# Side-chain substitutions in a minibinder against Group-specific protein

The target was Group-specific protein: MYSTLQYFFKAYCTLSVHEEEIAEAMKEFLEQEEQENIQNLQEELLHICEDEAWEEGCVLAAKYGNRIWSLEETKNHLEIFMQLLHTKKA

The starting minibinder was: SEKIINVNFEDSEKLEELIEAIEKYSDPDSKDGKAFARILRELKRRGPKKGEVIVSKNELALIIGGKLILEVDYPNAQEYIAPAAINN

The predicted pose of the binder on its target:
């Protein structure tokens, strides 16, 4: 369902990345990925937010990002991702 | 396969060949090959820990903390293992 978010966790967050560095991982995604992937991720994050599907975000972070997030942590991180994607090139 | 072996991160030319082959062989719809290729580049830069990337006959697996995180089906993956003295 959320294939681009899954890819982000697999490719950018799987290795030992400190929690304060997660935003930096998203910035690398923005610098290195094609616009189509960036737009797809924006749509996926909006869908999660609209449906309040934070549990699915937790599952993806745990399964593919090697990190255990609470629902609150998940919501916070994904909202930061949305903010970063919105201001990609100010 | 029965034996699990670390990928050879000391041979930069061979590692780059492996990365390009993974991207070529992988299902373009799944992006798993692209993800694994980026992980291999990060491991090269950071220095891999023993057992993080494991090769079987036709598969590469990323194992973090004893947990299977990502697996890519890649025929003849064993060709990219270090020479016999290093591959063990």
């Amino acid at each position: 369902m959320y294939s681009t978010l899954q890819y982000f966790f697999k490719a950018y967050c799987t290795l030992s990345v400190h929690e304060e560095e997660i935003a930096e991982a998203m910035k690398e995604f923005l610098e290195q990925e094609e616009q189509e992937n960036i737009q797809n991720l924006q749509e996926e994050l909006l869908h999660i937010c609209e449906d309040e599907a934070w549990e699915e975000g937790c599952v993806l972070a745990a399964k593919y990002g090697n990190r255990i997030w609470s629902l609150e942590e998940t919501k916070n991180h994904l909202e930061i991702f949305m903010q970063l994607l919105h201001t990609k090139k100010a | 396969s029965e034996k699990i072996i670390n990928v050879n991160f000391e041979d930069s030319e061979k590692l780059e060949e492996l990365i390009e082959a993974i991207e070529k062989y992988s299902d373009p719809d799944s992006k798993d090959g692209k993800a694994f290729a980026r992980i291999l580049r990060e491991l090269k830069r950071r220095g891999p820990k023993k057992g993080e990337v494991i090769v079987s006959k036709n598969e590469l697996a990323l194992i973090i903390g004893g947990k299977l995180i990502l697996e890519v089906d890649y025929p003849n993956a064993q060709e990219y293992i270090a020479p016999a003295a290093i591959n063990n």

All structures and outcomes here were computed by a prediction model, and none was confirmed by experiment.

## Step 1: K31L+I39V

On binder helix 2, K31 lay against target Y7 and I39 against target A11. The pair was predicted to be advantageous, and the variant became the parent sequence.

L31 kept the Y7 contact, V39 only grazed target K10 and A11, and binder I64 met target L15. Leucine may suit the aromatic ring better than a charged lysine does, but neither substitution was tested alone.

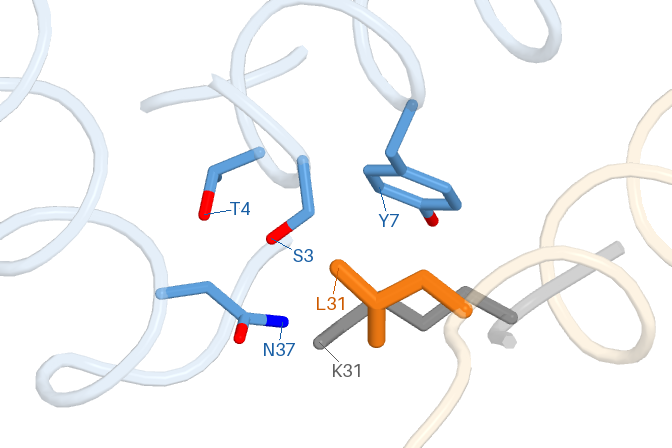
K31L beside target S3, T4, Y7 and N37, with the old side chain gray, the new one orange and target residues blue. These views use one predicted model apiece and draw its polar contacts as dashes; only those that persist from model to model count as bonds in the text.

## Step 2: L31H+I69H

Binder L31 rested on target Y7, and I69, on strand 4, on target T14. The double histidine variant scored far below the parent sequence and was dropped.

The model could not place it reliably. A rigid, polar ring may have fitted poorly at one or both sites.

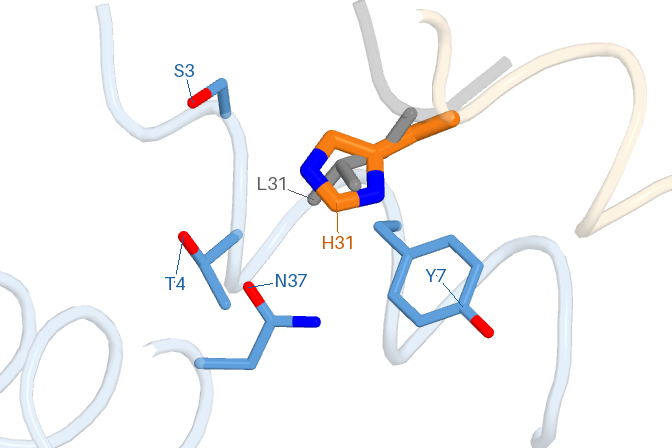
L31H with target S3, T4, Y7 and N37.

## Step 3: K34V+L62N

K34, on binder helix 2, touched target Y7 and formed a salt bridge with target E33, while L62, on strand 3, brushed target T14. The substitutions were predicted to be severely damaging and were not kept.

No dependable complex emerged. Valine has neither lysine's reach nor its charge, a plausible cause, although asparagine could also have disturbed the strand.

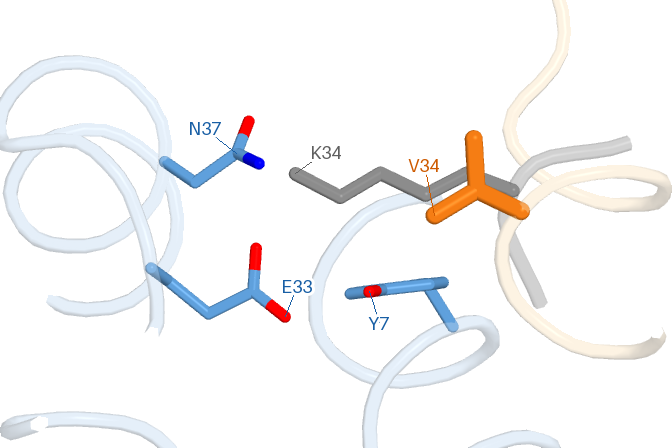
K34V near target Y7, E33 and N37.

## Step 4: P48I

Binder P48 sat in a loop and had no consistent contact with the target. P48I came out far ahead in the prediction and joined the parent sequence.

I48 made no regular contact either, but binder R46 gained a hydrogen bond to the backbone of target L15, and binder I64 drew back from that leucine. Removing proline's backbone constraint may have let the neighboring residues settle differently.

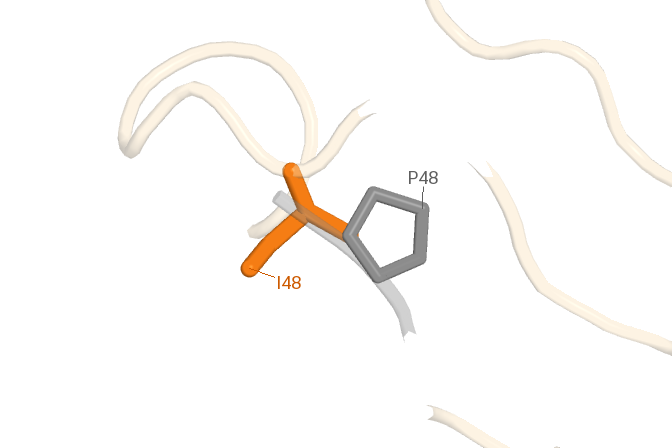
P48I, with no target residue close enough to draw.

## Step 5: D29N+L70I

Binder loop residue D29 had no lasting target partner, whereas L70, on strand 4, leaned on target K10. By the model, this variant was less likely to bind, so the parent sequence stood.

N29 remained unengaged and I70 only skimmed K10, although the backbone of binder I69 gained a hydrogen bond to target T14. Isoleucine's branching may have loosened the fit against K10, but the lost charge at 29 could also have mattered.

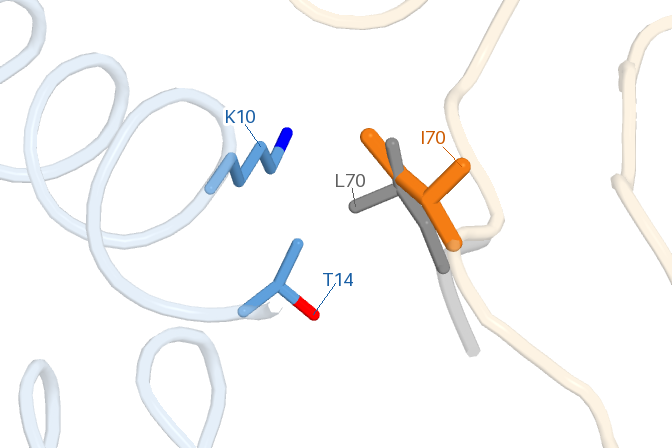
L70I beside target K10 and T14.

## Step 6: S26A+L43A

S26 occupied a binder loop without a regular target contact, and L43, on helix 2, touched target L15. The variant scored above the parent sequence, and both alanines were carried forward.

A26 stayed off the interface and A43 hardly reached L15, but binder I69 now met that leucine and binder R38 gained a hydrogen bond to target Y12. Less bulk at 43 may have let other residues seat better, though its effect was not separated from that of S26A.

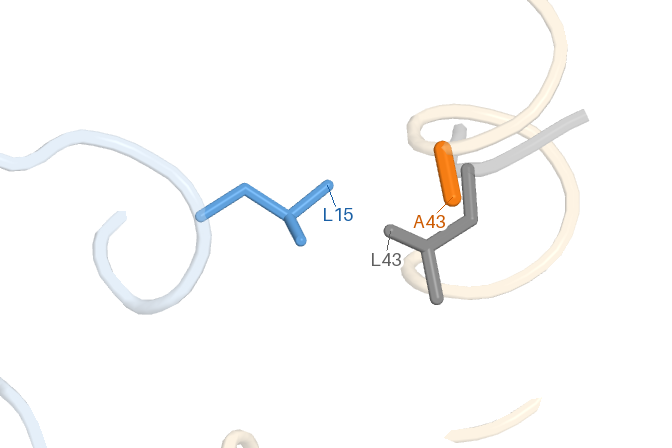
L43A next to target L15.

## Step 7: E17K+A61K

Neither E17, on binder helix 1, nor A61, on strand 3, engaged the target consistently. The lysines were predicted to be tolerated but offered no clear gain and were not kept.

Neither found a target partner, which probably explains why the added positive charge mattered so little.

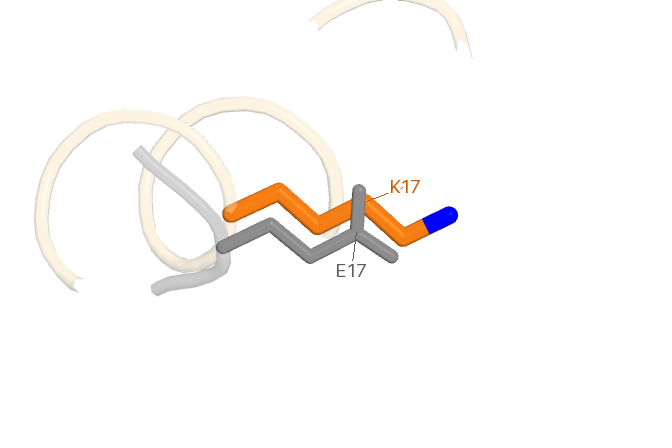
E17K, with no target residue near enough to show.

## Step 8: I64L+I69Q

Binder I64, on strand 3, lightly touched target L15, while I69 lay across target T14 and L15. The variant came out about level, leaving the parent sequence unchanged.

L64 still brushed L15, and Q69 made only faint contact with T14 and L15. Snug packing at 69 may have been dispensable, unless I64L compensated for its loss.

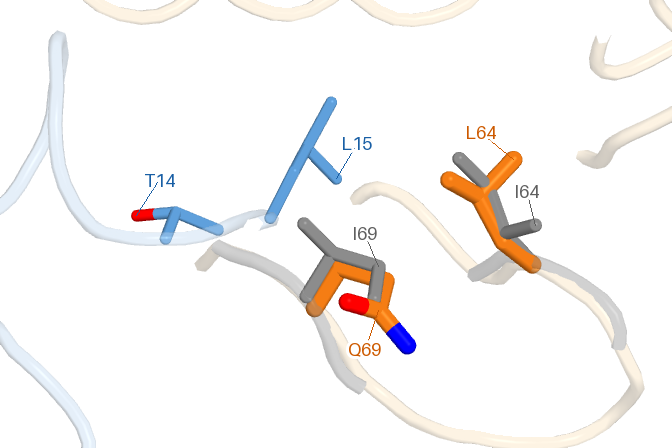
I69Q and I64L with target T14 and L15.

## Step 9: K34L+R38Q

Binder K34 contacted target Y7 and E33. One helical turn along, R38 lay against target A11 and Y12, hydrogen-bonded to Y12, Q32 and the A11 backbone, and formed a salt bridge with target E28. Replacing both was predicted to impair binding greatly, and the variant was discarded.

Its position on the target was uncertain. Two neutral side chains could not preserve the salt bridges, and glutamine was probably too short for arginine's hydrogen bond network.

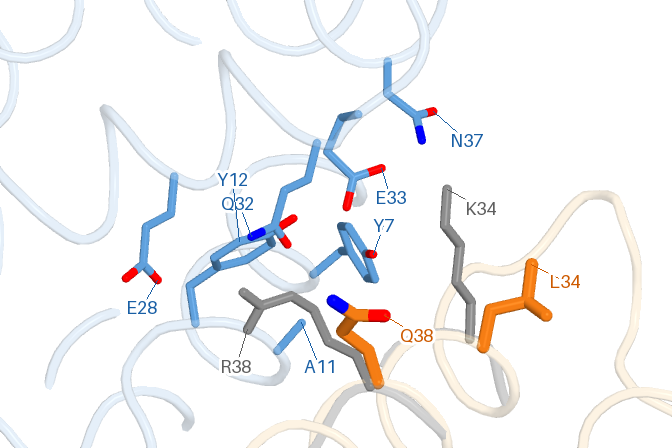
R38Q and K34L, overlaid on the parent's pose, with target Y7, A11, Y12, E28, Q32 and E33.

## Step 10: K34E+E42Q

Binder K34 touched target Y7 and paired with E33, while E42, also on helix 2, touched target L15 and sat near the like-charged target E28. The variant fell far behind in the prediction and was set aside.

The model found no convincing arrangement. Glutamate at 34 would be expected to repel E33, which may have outweighed any relief from neutralizing position 42.

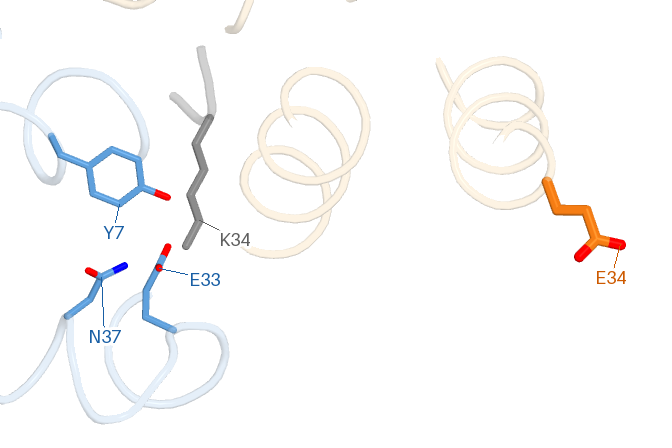
K34E, superimposed on the parent's pose, near target Y7, E33 and N37.

## Step 11: K34I+R46W

Binder K34 still met target Y7 and E33, and R46, farther along helix 2, rested against target L15. The model rated this variant much less likely to bind, and it was not retained.

No trustworthy contacts could be read. Tryptophan may have crowded L15, but the loss of K34 was common to this result and steps 3, 9 and 10. That implicated the lysine, although it was never replaced alone.

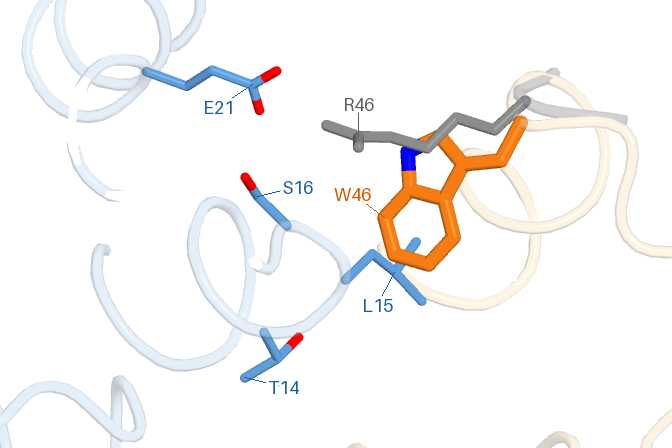
R46W, placed on the parent's pose, with target T14, L15, S16 and E21.

## Step 12: A26G+N58D

Binder A26 and N58 were loop residues without persistent target contacts. The variant scored about the same as the parent sequence, which stayed in place.

G26 and D58 were equally unengaged, suggesting that these loops could absorb some extra flexibility and charge.

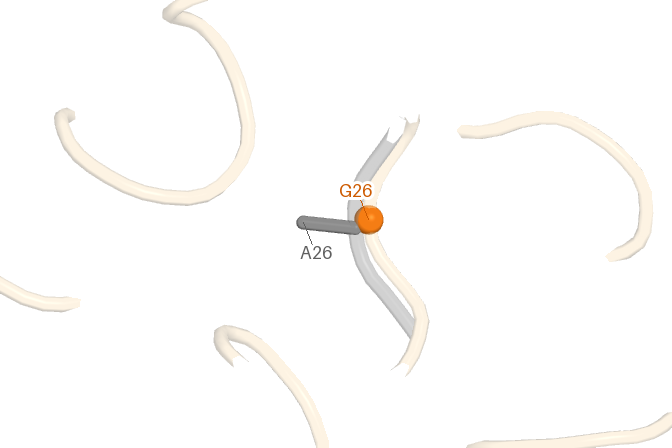
A26G, with no target residue within drawing range.

## Step 13: V39A+I69V

By this point binder V39 contacted target A11 and L15, and binder I69 covered target T14 and L15. Shortening both was predicted to be highly damaging, and neither substitution was kept.

A39 only grazed L15, while V69 held L15 but lost T14. Binder A35 also lost its contact with target A11, and binder R38 its hydrogen bond to target Y12. The smaller side chains probably left this patch underfilled and loosened the helix beside it.

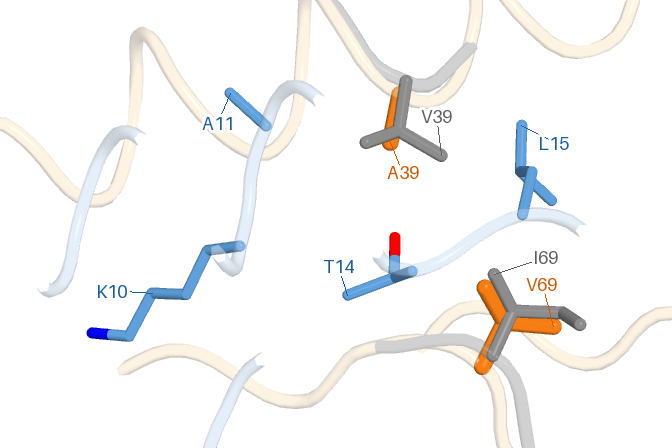
I69V and V39A among target K10, A11, T14 and L15.

## Step 14: I48V

Binder loop residue I48 now made marginal contact with target L15. Valine was predicted to be tolerated, with no real change, and the parent sequence kept isoleucine.

V48 had no consistent target contact. This supported the idea that the gain in step 4 came from replacing proline more than from touching L15.

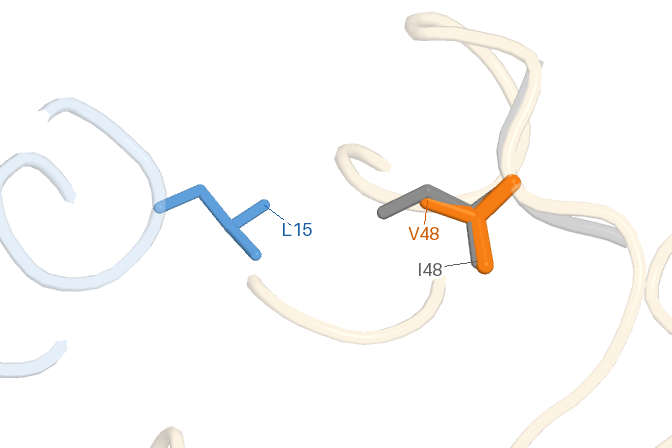
I48V near target L15.

## Step 15: A35M+I64L

A35, on binder helix 2, nestled against target Y7 and A11, and binder I64 just reached target L15. The variant scored far below the parent sequence and was rejected.

It could not be positioned with confidence. Since I64L had been tolerated alongside I69Q, methionine was the likelier cause, probably being too large for the space between the helices.

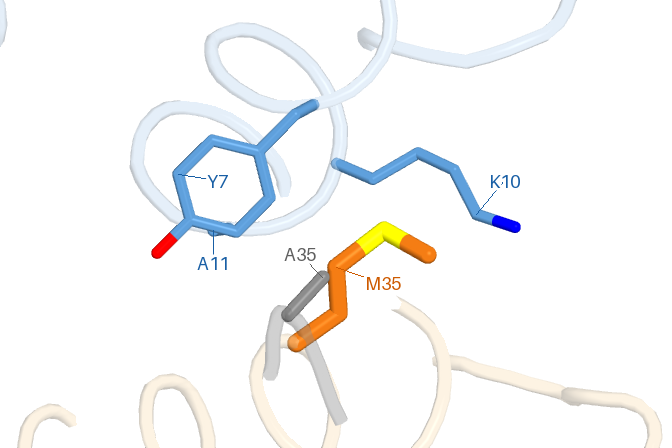
A35M with target Y7, K10 and A11.

## Step 16: E42Y+V72W

Binder E42 lay against target L15 and near target E28, while V72, on strand 4, skimmed target K10. The aromatic pair came out far behind in the prediction and was not adopted.

Y42 kept the L15 contact and W72 pressed against K10, but binder R38 lost its hydrogen bond to target Y12 and binder I69 left target T14. The added bulk may have shifted the binder, costing more than the new contact and the removed repulsion returned.

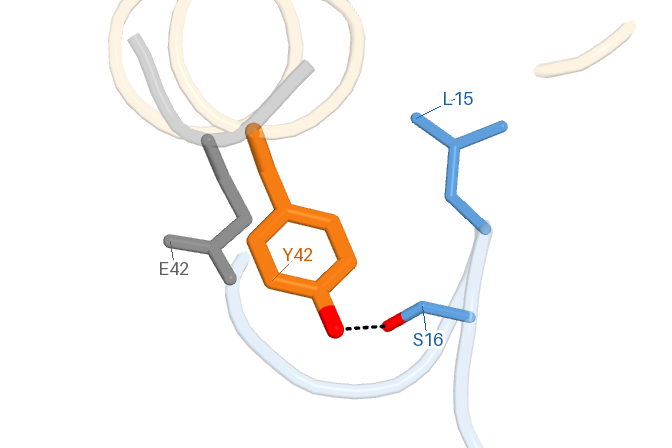
E42Y beside target L15 and S16.

## Step 17: L31Q+L70Q

Binder L31 rested on target Y7, and binder L70 on target K10. The glutamines were predicted to impair binding, so both leucines stayed.

Q31 kept Y7 and hydrogen-bonded to target N37, while Q70 kept K10 and hydrogen-bonded to its backbone. Binder R38, however, lost its bond to target Y12. Polar groups must shed water to enter an interface, and the new bonds may not have repaid that cost.

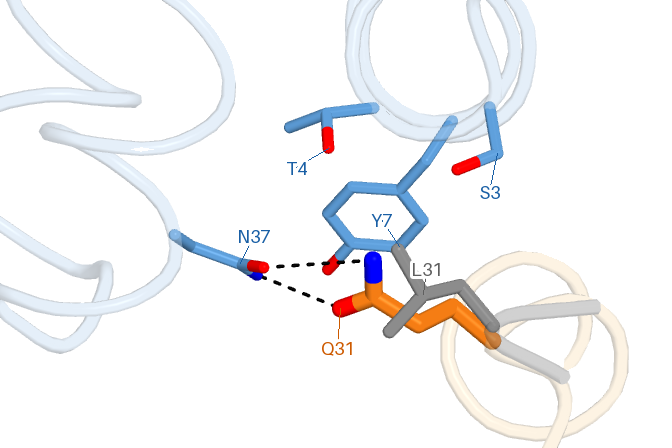
L31Q with target S3, T4, Y7 and N37.

## The resulting design: S26A+K31L+I39V+L43A+P48I

The best design in the series was the parent sequence established in step 6, which scored far above the start and had a confidently predicted interface.

Its sequence was: SEKIINVNFEDSEKLEELIEAIEKYADPDSLDGKAFARVLREAKRRGIKKGEVIVSKNELALIIGGKLILEVDYPNAQEYIAPAAINN

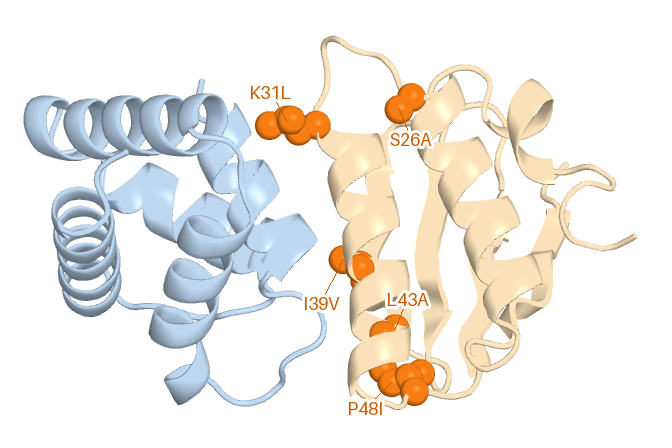
The whole final complex, with the target pale blue, the binder pale orange and side chains differing from the start as orange spheres.

## What the predictions favored against this target

Binder helix 2 carried most of the modelled interface. The predictions favored long, positive side chains at 34 and 38, with lysine pairing with target E33 and arginine linking target A11, Y12, E28 and Q32. Binder D32 supplied the opposite charge for target K10. Most substitutions came in pairs, so the preferences at individual positions remain inferences.

Around those charges, modest nonpolar binder residues did best: L31 on target Y7, a small A35 against target Y7 and A11, and V39 against target A11 and L15. From strand 4, L70 met target K10 and I69 met target T14 and L15, although glutamine at 69 was tolerated alongside I64L. Binder E42 and R46 also flanked target L15. At the binder's periphery, the model preferred isoleucine or valine to proline at 48, and alanine at 43 in combination with S26A.

The predictions argued against replacing K34, alone among these positions in being changed with several different partners and always faring far worse, and against removing the R38 network with it. They also disfavored bulk at 35, aromatics at both 42 and 72, histidines at both 31 and 69, and shrinking 39 and 69 together. Extra hydrogen bonds or contacts did not help when the existing ones loosened.